Interviewer: The target is a phage tail assembly protein from Burkholderiaceae.

Target sequence: MAALANIKVTLSEPIKLKGGGELTELVMARPKARHLRTMEMTAKPSMGMILDLAAELAGLTPEEIDDLEAADAMEVVTELGPFLVKDDGTKPLPSSPTPSTSPQTPSGT

Starting minibinder sequence: NNPSPADAALVGYVAIIVEGLVSLIKKDPKDRKLYRALRKQGAFIRELLRDEKMADANKAELRRLLRMAEAVLAAN

This is the structural model for those sequences.
Amino acid sequence: MAALANIKVTLSEPIKLKGGGELTELVMARPKARHLRTMEMTAKPSMGMILDLAAELAGLTPEEIDDLEAADAMEVVTELGPFLVKDDGTKPLPSSPTPSTSPQTPSGT
Amino acid sequence: NNPSPADAALVGYVAIIVEGLVSLIKKDPKDRKLYRALRKQGAFIRELLRDEKMADANKAELRRLLRMAEAVLAAN
């Protein structure tokens, strides 16, 4: 069961789904190579391009993603950005932005 | 320092996020979620700056974005 972790964002304001009901947690699949290739062709991507990607990864329509409060939308794109790194399992960051409080050298005080 | 297209695209995405967060914070400085996201971006930029393979132009942009983020975080 070696599944890649999805990217999860808890929404401060629920959004309405077109099928009815509300979503309180947005769950995105990890980006695929085609998403990275498209982004590499763009010297300065737009917020709209990033939100369109987030909608595709979450299985949401553009209308549903557009209903996000601005702060929630910014958190979504913030969490997604590190996974847009091309390729190479040696780049660091995991699915969750960890706090930077880990000491470089753990001093046992 | 050979620039990578993947690195340039990543720096562009980070720029959009940082500048967007700073703009939204200026409009609504009470939204703590925006500050949390900006702190996460700052930490991510610091990790990227540890990558010695990244081209100097990309590192310079990341340092600019980090200073922008830190200035906003320090004001709050």

Designer: Nothing here is measured; the structures and the effects on binding all come from a prediction model.

Interviewer: The first step is Ala37Asn, in the binder's second helix, where the alanine rests against the target's Thr78. Does it impair binding?

Designer: No, it improves predicted binding, and Asn37 joins the baseline, the best design so far. The asparagine keeps the Thr78 contact and also reaches the target's Glu75. A somewhat longer, polar side chain probably suits these polar neighbors.

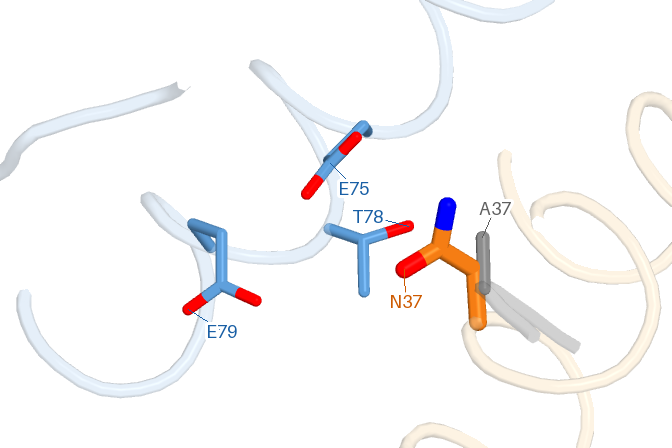
Ala37Asn is shown beside target Glu75, Thr78 and Glu79, with the old side chain gray, the new one orange and target residues blue. The close-ups each come from a single predicted structure, whose polar contacts are dashed; the text counts only contacts that most of the models share.

Interviewer: Binder Tyr13, in the first helix, touches target Met39, Ile50, Gly81 and Leu84 and hydrogen-bonds to the backbone of Val77 and Gly81. Binder Asn37 meets target Glu75 and Thr78. Would Tyr13Phe/Asn37Arg hurt the grip?

Designer: Yes, it is predicted to weaken binding greatly, so the baseline stays. The model cannot place this variant reliably. Losing the tyrosine hydroxyl or crowding position 37 could be responsible, but the effects cannot be separated.

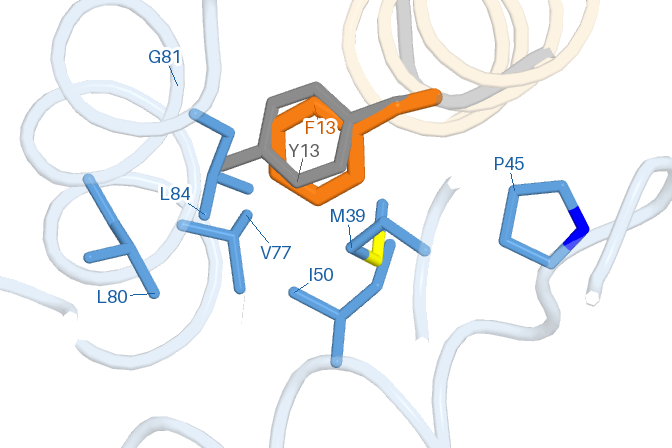
Tyr13Phe is laid onto the baseline pose, among target residues including Met39, Ile50, Val77, Gly81 and Leu84.

Interviewer: In the binder's second helix, Lys33 forms salt bridges with target Asp72 and Glu75 and hydrogen-bonds to the backbone of Thr10. Binder Arg36 also pairs with Glu75. Does Lys33His/Arg36His reduce the hold?

Designer: Yes, the modelled hold is reduced, and the pair is dropped. His33 hydrogen-bonds to target Glu75, but His36 has no stable partner and the salt bridges are gone. Histidine, shorter and mostly uncharged, seems a poor match for this acidic patch.

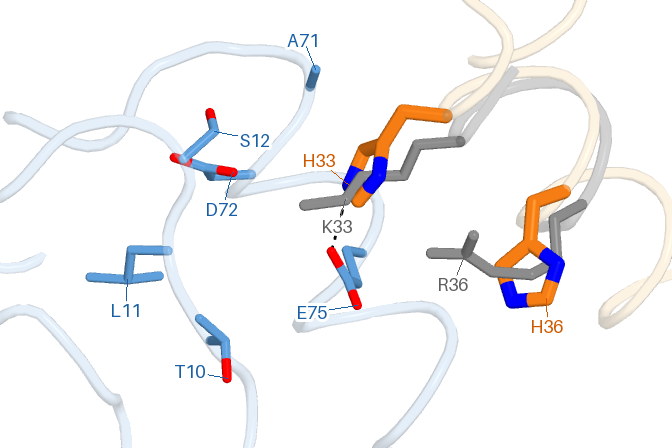
Lys33His/Arg36His is shown with target Thr10, Leu11, Ser12, Ala71, Asp72 and Glu75.

Interviewer: Along that helix, Asn37 lies against target Glu75 and Thr78, while binder Lys40 touches target Thr78 and forms a salt bridge with Glu79. Is binding diminished in Asn37Asp/Lys40Leu?

Designer: Yes, sharply, in the prediction, and neither mutation is kept. No trustworthy pose emerges. Adding a negative charge and removing a positive one beside the target's glutamates is plausibly unfavorable.

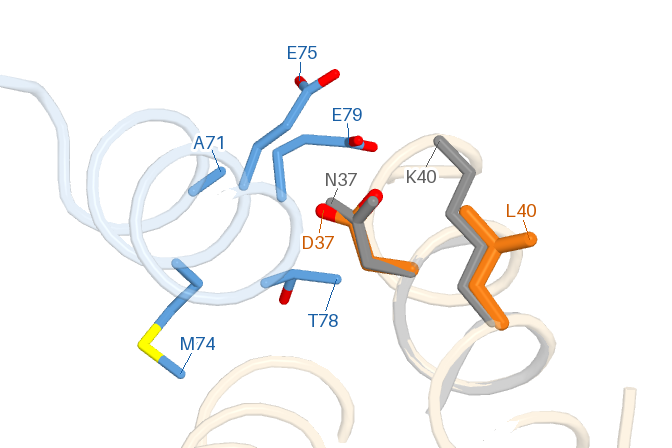
Asn37Asp/Lys40Leu is laid onto the baseline pose near target Ala71, Met74, Glu75, Thr78 and Glu79.

Interviewer: Binder Tyr13 sits among target Met39, Ile50, Gly81 and Leu84, and Phe44, in the binder's second helix, covers target Gly81, Pro82 and Val85. What happens with Tyr13Ser/Phe44Ile?

Designer: Predicted binding decreases steeply, leaving the baseline unchanged. The placement is too uncertain to read contacts from. Removing both aromatic rings probably sacrifices much nonpolar packing, though neither mutation can be blamed alone.

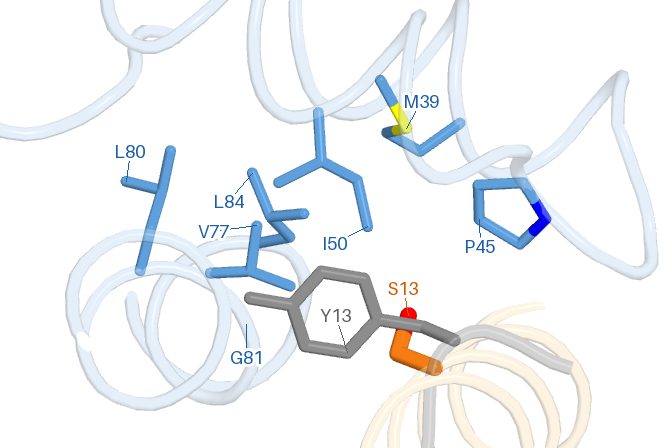
Tyr13Ser is shown with target residues including Met39, Ile50, Val77 and Leu84.

Interviewer: Leu21, in the binder's first helix, leans on target Met74. Choose one label for Leu21Phe: beneficial, detrimental or neutral.

Designer: Detrimental, as computed, so Leu21 stays. The ring still meets Met74, but binder Tyr13 loses target Met39, and binder Lys33 loses its bonds to target Thr10 and Asp72. The extra bulk may shift how the binder sits.

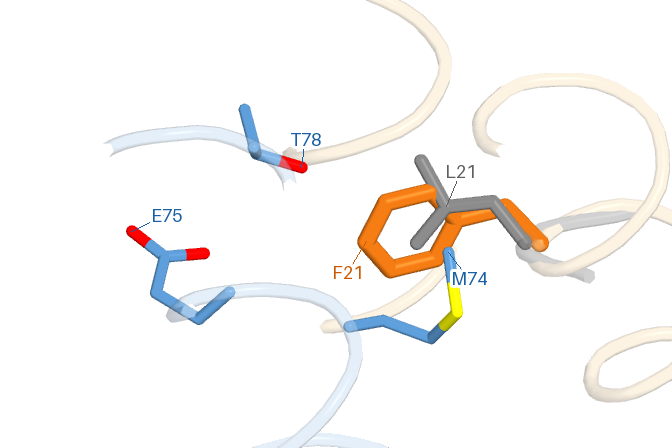
Leu21Phe is shown beside target Met74, Glu75 and Thr78.

Interviewer: A turn away in the binder, Ile17 contacts target Met74 and Val77. Does Ile17Thr impair binding?

Designer: No, predicted binding improves greatly, and Thr17 enters the baseline. It keeps only the Val77 contact. However, binder Leu10 now reaches target Leu84, and binder Tyr13 gains packing against target Val77 and a hydrogen bond to the backbone of Thr78. Tyr13 gives up target Met39, while binder Ile16 leaves target Pro45 and Ser46. The smaller side chain may let the first helix settle more favorably against the target.

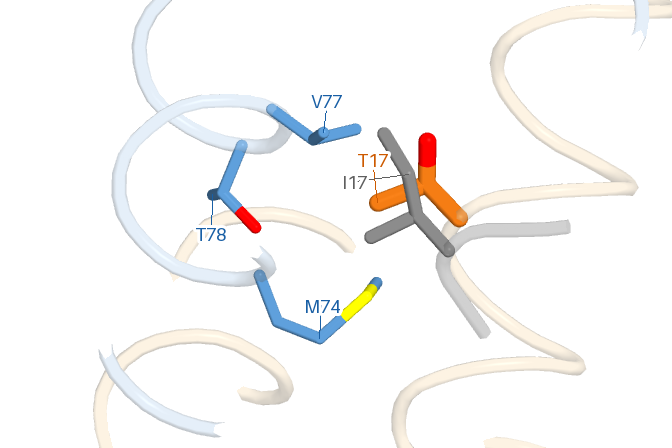
Ile17Thr is shown with target Met74, Val77 and Thr78.

Interviewer: Binder Lys33 now hydrogen-bonds to target Thr10 and Ser12, touches Ala71 and pairs with Asp72 and Glu75. Binder Asn37 still meets target Glu75 and Thr78. Would Lys33Tyr/Asn37His hurt the grip?

Designer: Yes, the expected grip is far weaker, and the baseline stands. There is no dependable pose to inspect. Lost charge pairing at position 33 would fit the earlier histidine result, but His37 may also contribute.

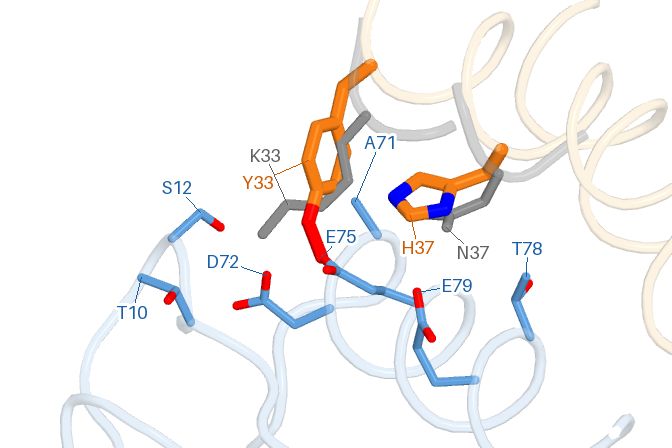
Lys33Tyr/Asn37His is shown with target residues including Thr10, Ser12, Asp72, Glu75 and Thr78.

Interviewer: Asn1, in the loop that begins the binder, has no lasting contact with the target. Does Asn1Tyr reduce the hold?

Designer: Yes, the predicted hold is reduced, so Asn1 remains. The tyrosine finds no stable partner either. Binder Ile16 regains target Ser46 and binder Leu10 loses target Leu84, but these distant shifts do not clearly explain the result.

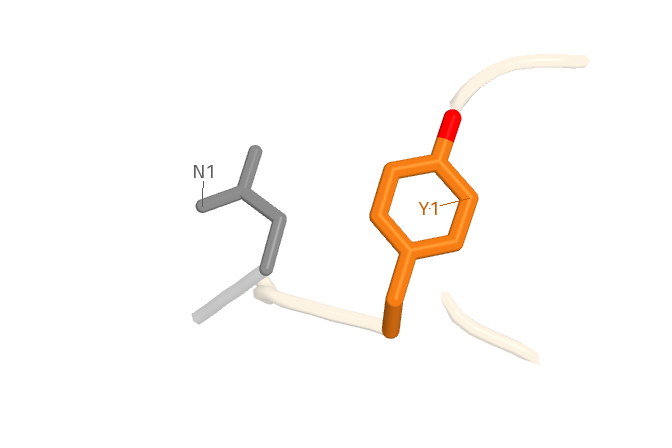
Asn1Tyr is shown with the old binder laid onto the new pose and no target residue near enough to draw.

Interviewer: Ile16, in the binder's first helix, rests on target Met47 and Ile50. Is binding diminished in Ile16Thr?

Designer: No, the model has it enhanced, and Thr16 is carried forward. It retains that packing and hydrogen-bonds to the backbone of target Pro45. Binder Glu19 gains a salt bridge with target Lys44. Binder Tyr13 picks up target Met39 and Pro45 but loses its backbone bonds to Thr78 and Gly81, and binder Leu10 leaves target Leu84. Threonine probably suits this spot by offering both a methyl group for packing and a hydroxyl for the target's loop.

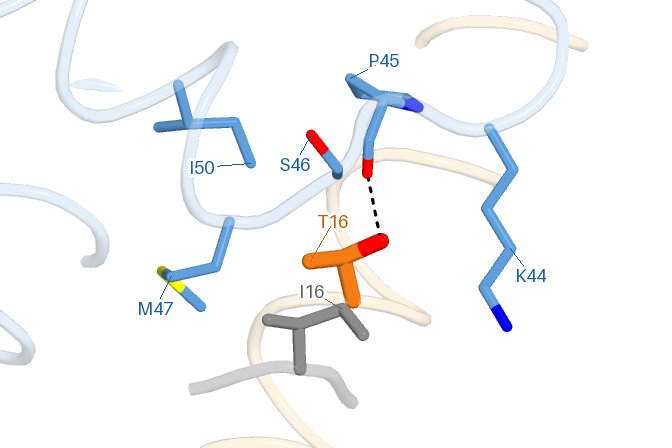
Ile16Thr is shown beside target Lys44, Pro45, Ser46, Met47 and Ile50.

Interviewer: Ala8, in the binder's first helix, only grazes target Ala43, and Asp31, in a binder loop, hardly reaches target Ala71. What happens with Ala8Thr/Asp31His?

Designer: Computed binding increases, and both mutations join the baseline. Thr8 now sits against Ala43, and His31 against Ala71. Fuller contact at the edges may explain the gain, though neither mutation can take the credit alone.

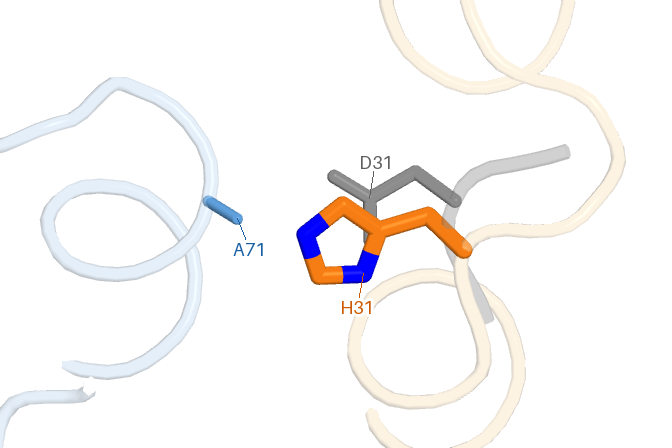
Asp31His is shown next to target Ala71.

Interviewer: Leu24, in the binder's first helix, contacts target Ala70 and Met74. Leu34, in its second, contacts target Ala71. Is Leu24His/Leu34Lys beneficial, detrimental or neutral?

Designer: Detrimental in the prediction, so both leucines stay. The replacements touch the same residues, but binder Lys33 loses its hydrogen bond to target Ser12 and its contact with Ala71. This nonpolar patch likely prefers leucines to polar side chains.

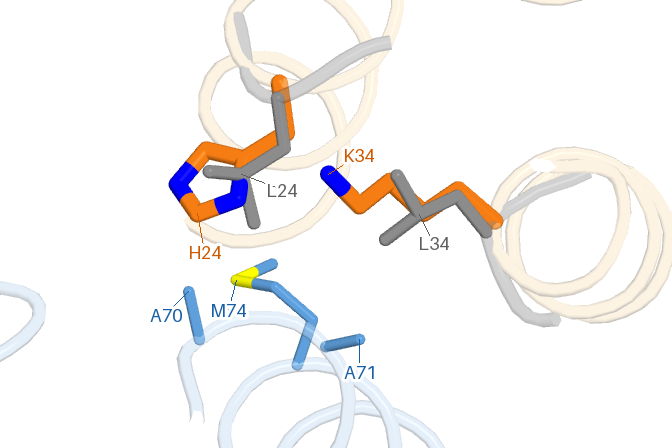
Leu24His/Leu34Lys is shown with target Ala70, Ala71 and Met74.

Interviewer: Glu47, in the binder's second helix, lies against target Pro94. Does Glu47Tyr impair binding?

Designer: No, predicted binding is left about intact, and the baseline keeps Glu47. The tyrosine just brushes target Lys91, while binder Thr16 adds a contact with target Ser46. Position 47 appears to contribute little.

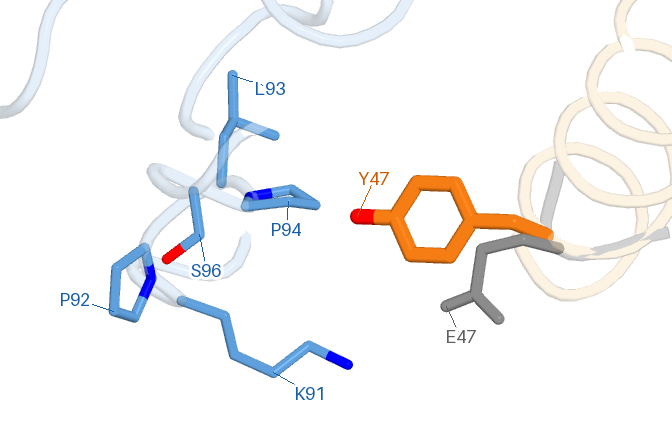
Glu47Tyr is shown near target Lys91, Pro92, Leu93, Pro94 and Ser96.

Interviewer: Ala9, in the binder's first helix, makes only glancing contact with target Met39, Glu40, Thr42, Ala43 and Pro45. Would Ala9Phe hurt the grip?

Designer: No, binding is expected to hold roughly steady, and the mutation is not adopted. The ring nestles against target Met39, Thr42, Pro45 and Leu84. There seems to be room for it, but the contacts do not explain why the added packing brings no gain.

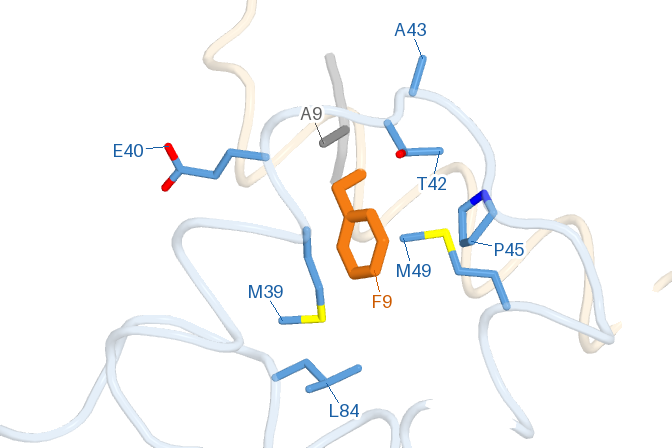
Ala9Phe is shown among target residues including Met39, Thr42, Pro45 and Leu84.

Interviewer: Binder Tyr13 now touches target Met39, Pro45, Ile50, Val77, Gly81 and Leu84, with a hydrogen bond to the backbone of Val77. Does Tyr13Glu reduce the hold?

Designer: Yes, the modelled hold is reduced, and Tyr13 stays. Glutamate keeps only Ile50 and Leu84 and loses the hydrogen bond. It probably underfills this largely nonpolar pocket while bringing a charge into it.

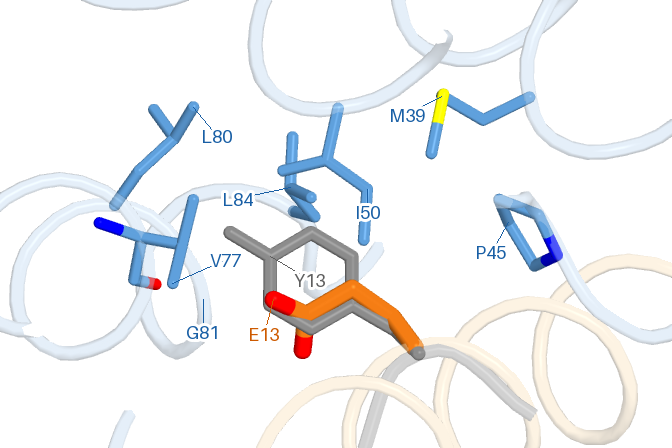
Tyr13Glu is shown with target residues including Met39, Pro45, Ile50, Val77 and Leu84.

Interviewer: In the second helix, binder Leu34 touches target Ala71, and binder Glu47 touches target Pro94. Is binding diminished in Leu34Phe/Glu47Arg?

Designer: No, it is predicted to be about the same, so the baseline is unchanged. Phe34 spans target Ala70 and Ala71, while Arg47 skims target Pro82. Binder Thr16 gains target Ser46, but binder His31 and Gln41 lose target Ala71 and Thr78, respectively. The gains and losses may cancel.

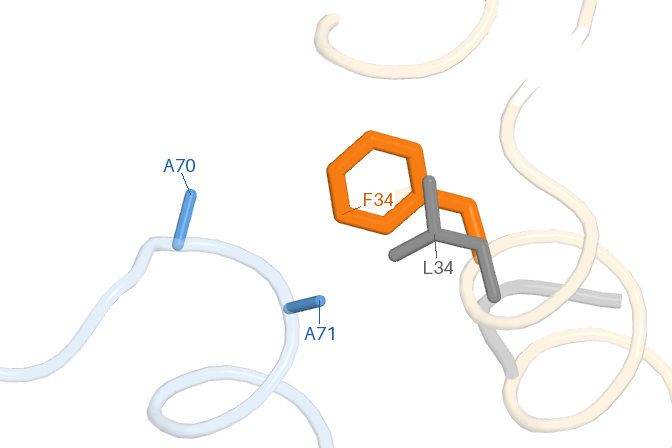
Leu34Phe is shown beside target Ala70 and Ala71.

Interviewer: Binder Tyr13 still fills its pocket between target Met39, Ile50 and Leu84, bonded to the backbone of Val77. What happens with Tyr13Lys?

Designer: Predicted binding falls a long way, and the tyrosine is retained. Lysine keeps the backbone bond and touches target Ile50, Gly81 and Leu84, but no longer packs against Met39, Pro45 or Val77. Binder Phe44 also loses target Gly81. As with glutamate, a charged chain seems a poor substitute for the ring, even with the hydrogen bond preserved.

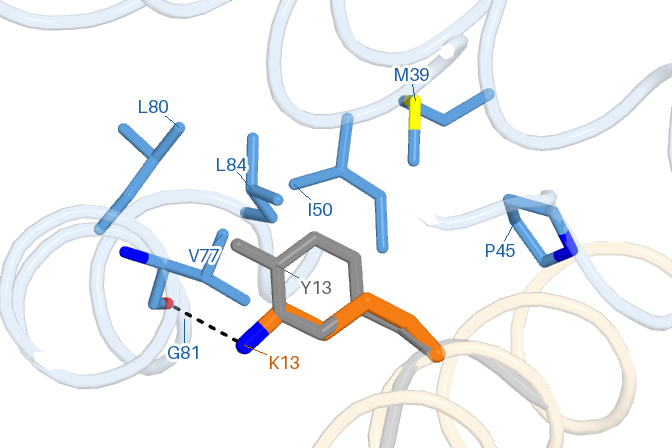
Tyr13Lys is shown with target residues including Ile50, Val77, Gly81 and Leu84.

Interviewer: Ala15, in the binder's first helix, scarcely reaches target Lys44, and binder Leu34 rests on target Ala71. Which label fits Ala15Leu/Leu34Lys: beneficial, detrimental or neutral?

Designer: Detrimental, by the model, and the pair is set aside. Leu15 lies against Lys44, and Lys34 still meets Ala71. Binder Leu10 gains target Leu84, and binder Tyr13 trades its contact with target Pro45 for a backbone bond to Thr78. Binder His31 and Lys40 lose target Ala71 and Thr78, respectively. Both variants containing Leu34Lys fare worse, which casts suspicion on a charge there, but that mutation never appears alone.

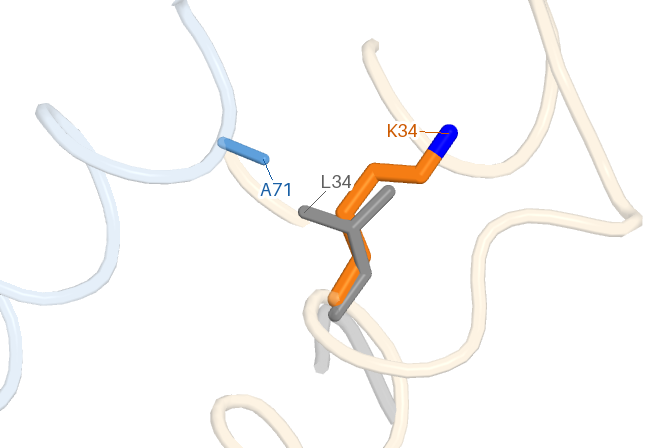
Leu34Lys is shown next to target Ala71.

Interviewer: Which design is best overall?

Designer: The one carrying Ala8Thr/Ile16Thr/Ile17Thr/Asp31His/Ala37Asn. Its predicted binding is far better than that of the start, and its interface is modelled with confidence.

Final sequence: NNPSPADTALVGYVATTVEGLVSLIKKDPKHRKLYRNLRKQGAFIRELLRDEKMADANKAELRRLLRMAEAVLAAN

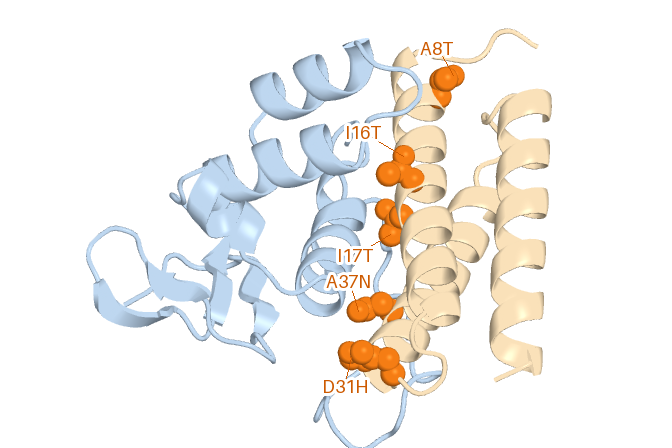
The whole final complex is shown with the target pale blue, the binder pale orange and the side chains that differ from the start as orange spheres.

Interviewer: What does this target want from a binder?

Designer: On the binder's first helix, the predictions favor tyrosine at 13, filling the pocket around target Met39, Ile50 and Leu84 and bonding to the backbone of Val77. They prefer threonine to isoleucine at binder positions 16 and 17, and leucine to phenylalanine at 21.

On the second helix, they favor positive side chains at 33, 36 and 40 facing target Asp72, Glu75 and Glu79, with a neutral, polar asparagine at 37. They also favor keeping nonpolar residues at binder positions 24 and 34, against target Ala70, Ala71 and Met74, and binder Phe44 over target Gly81, Pro82 and Val85. Apart from Asn37, those preferences rest on paired mutations, as does the benefit of binder Thr8 and His31.

The predictions argue against putting a charge in the Tyr13 pocket, stripping positive charge from opposite the acidic patch, or making the leucines at 24 and 34 polar. Larger side chains at binder positions 9 and 47 appear tolerated but bring no predicted gain.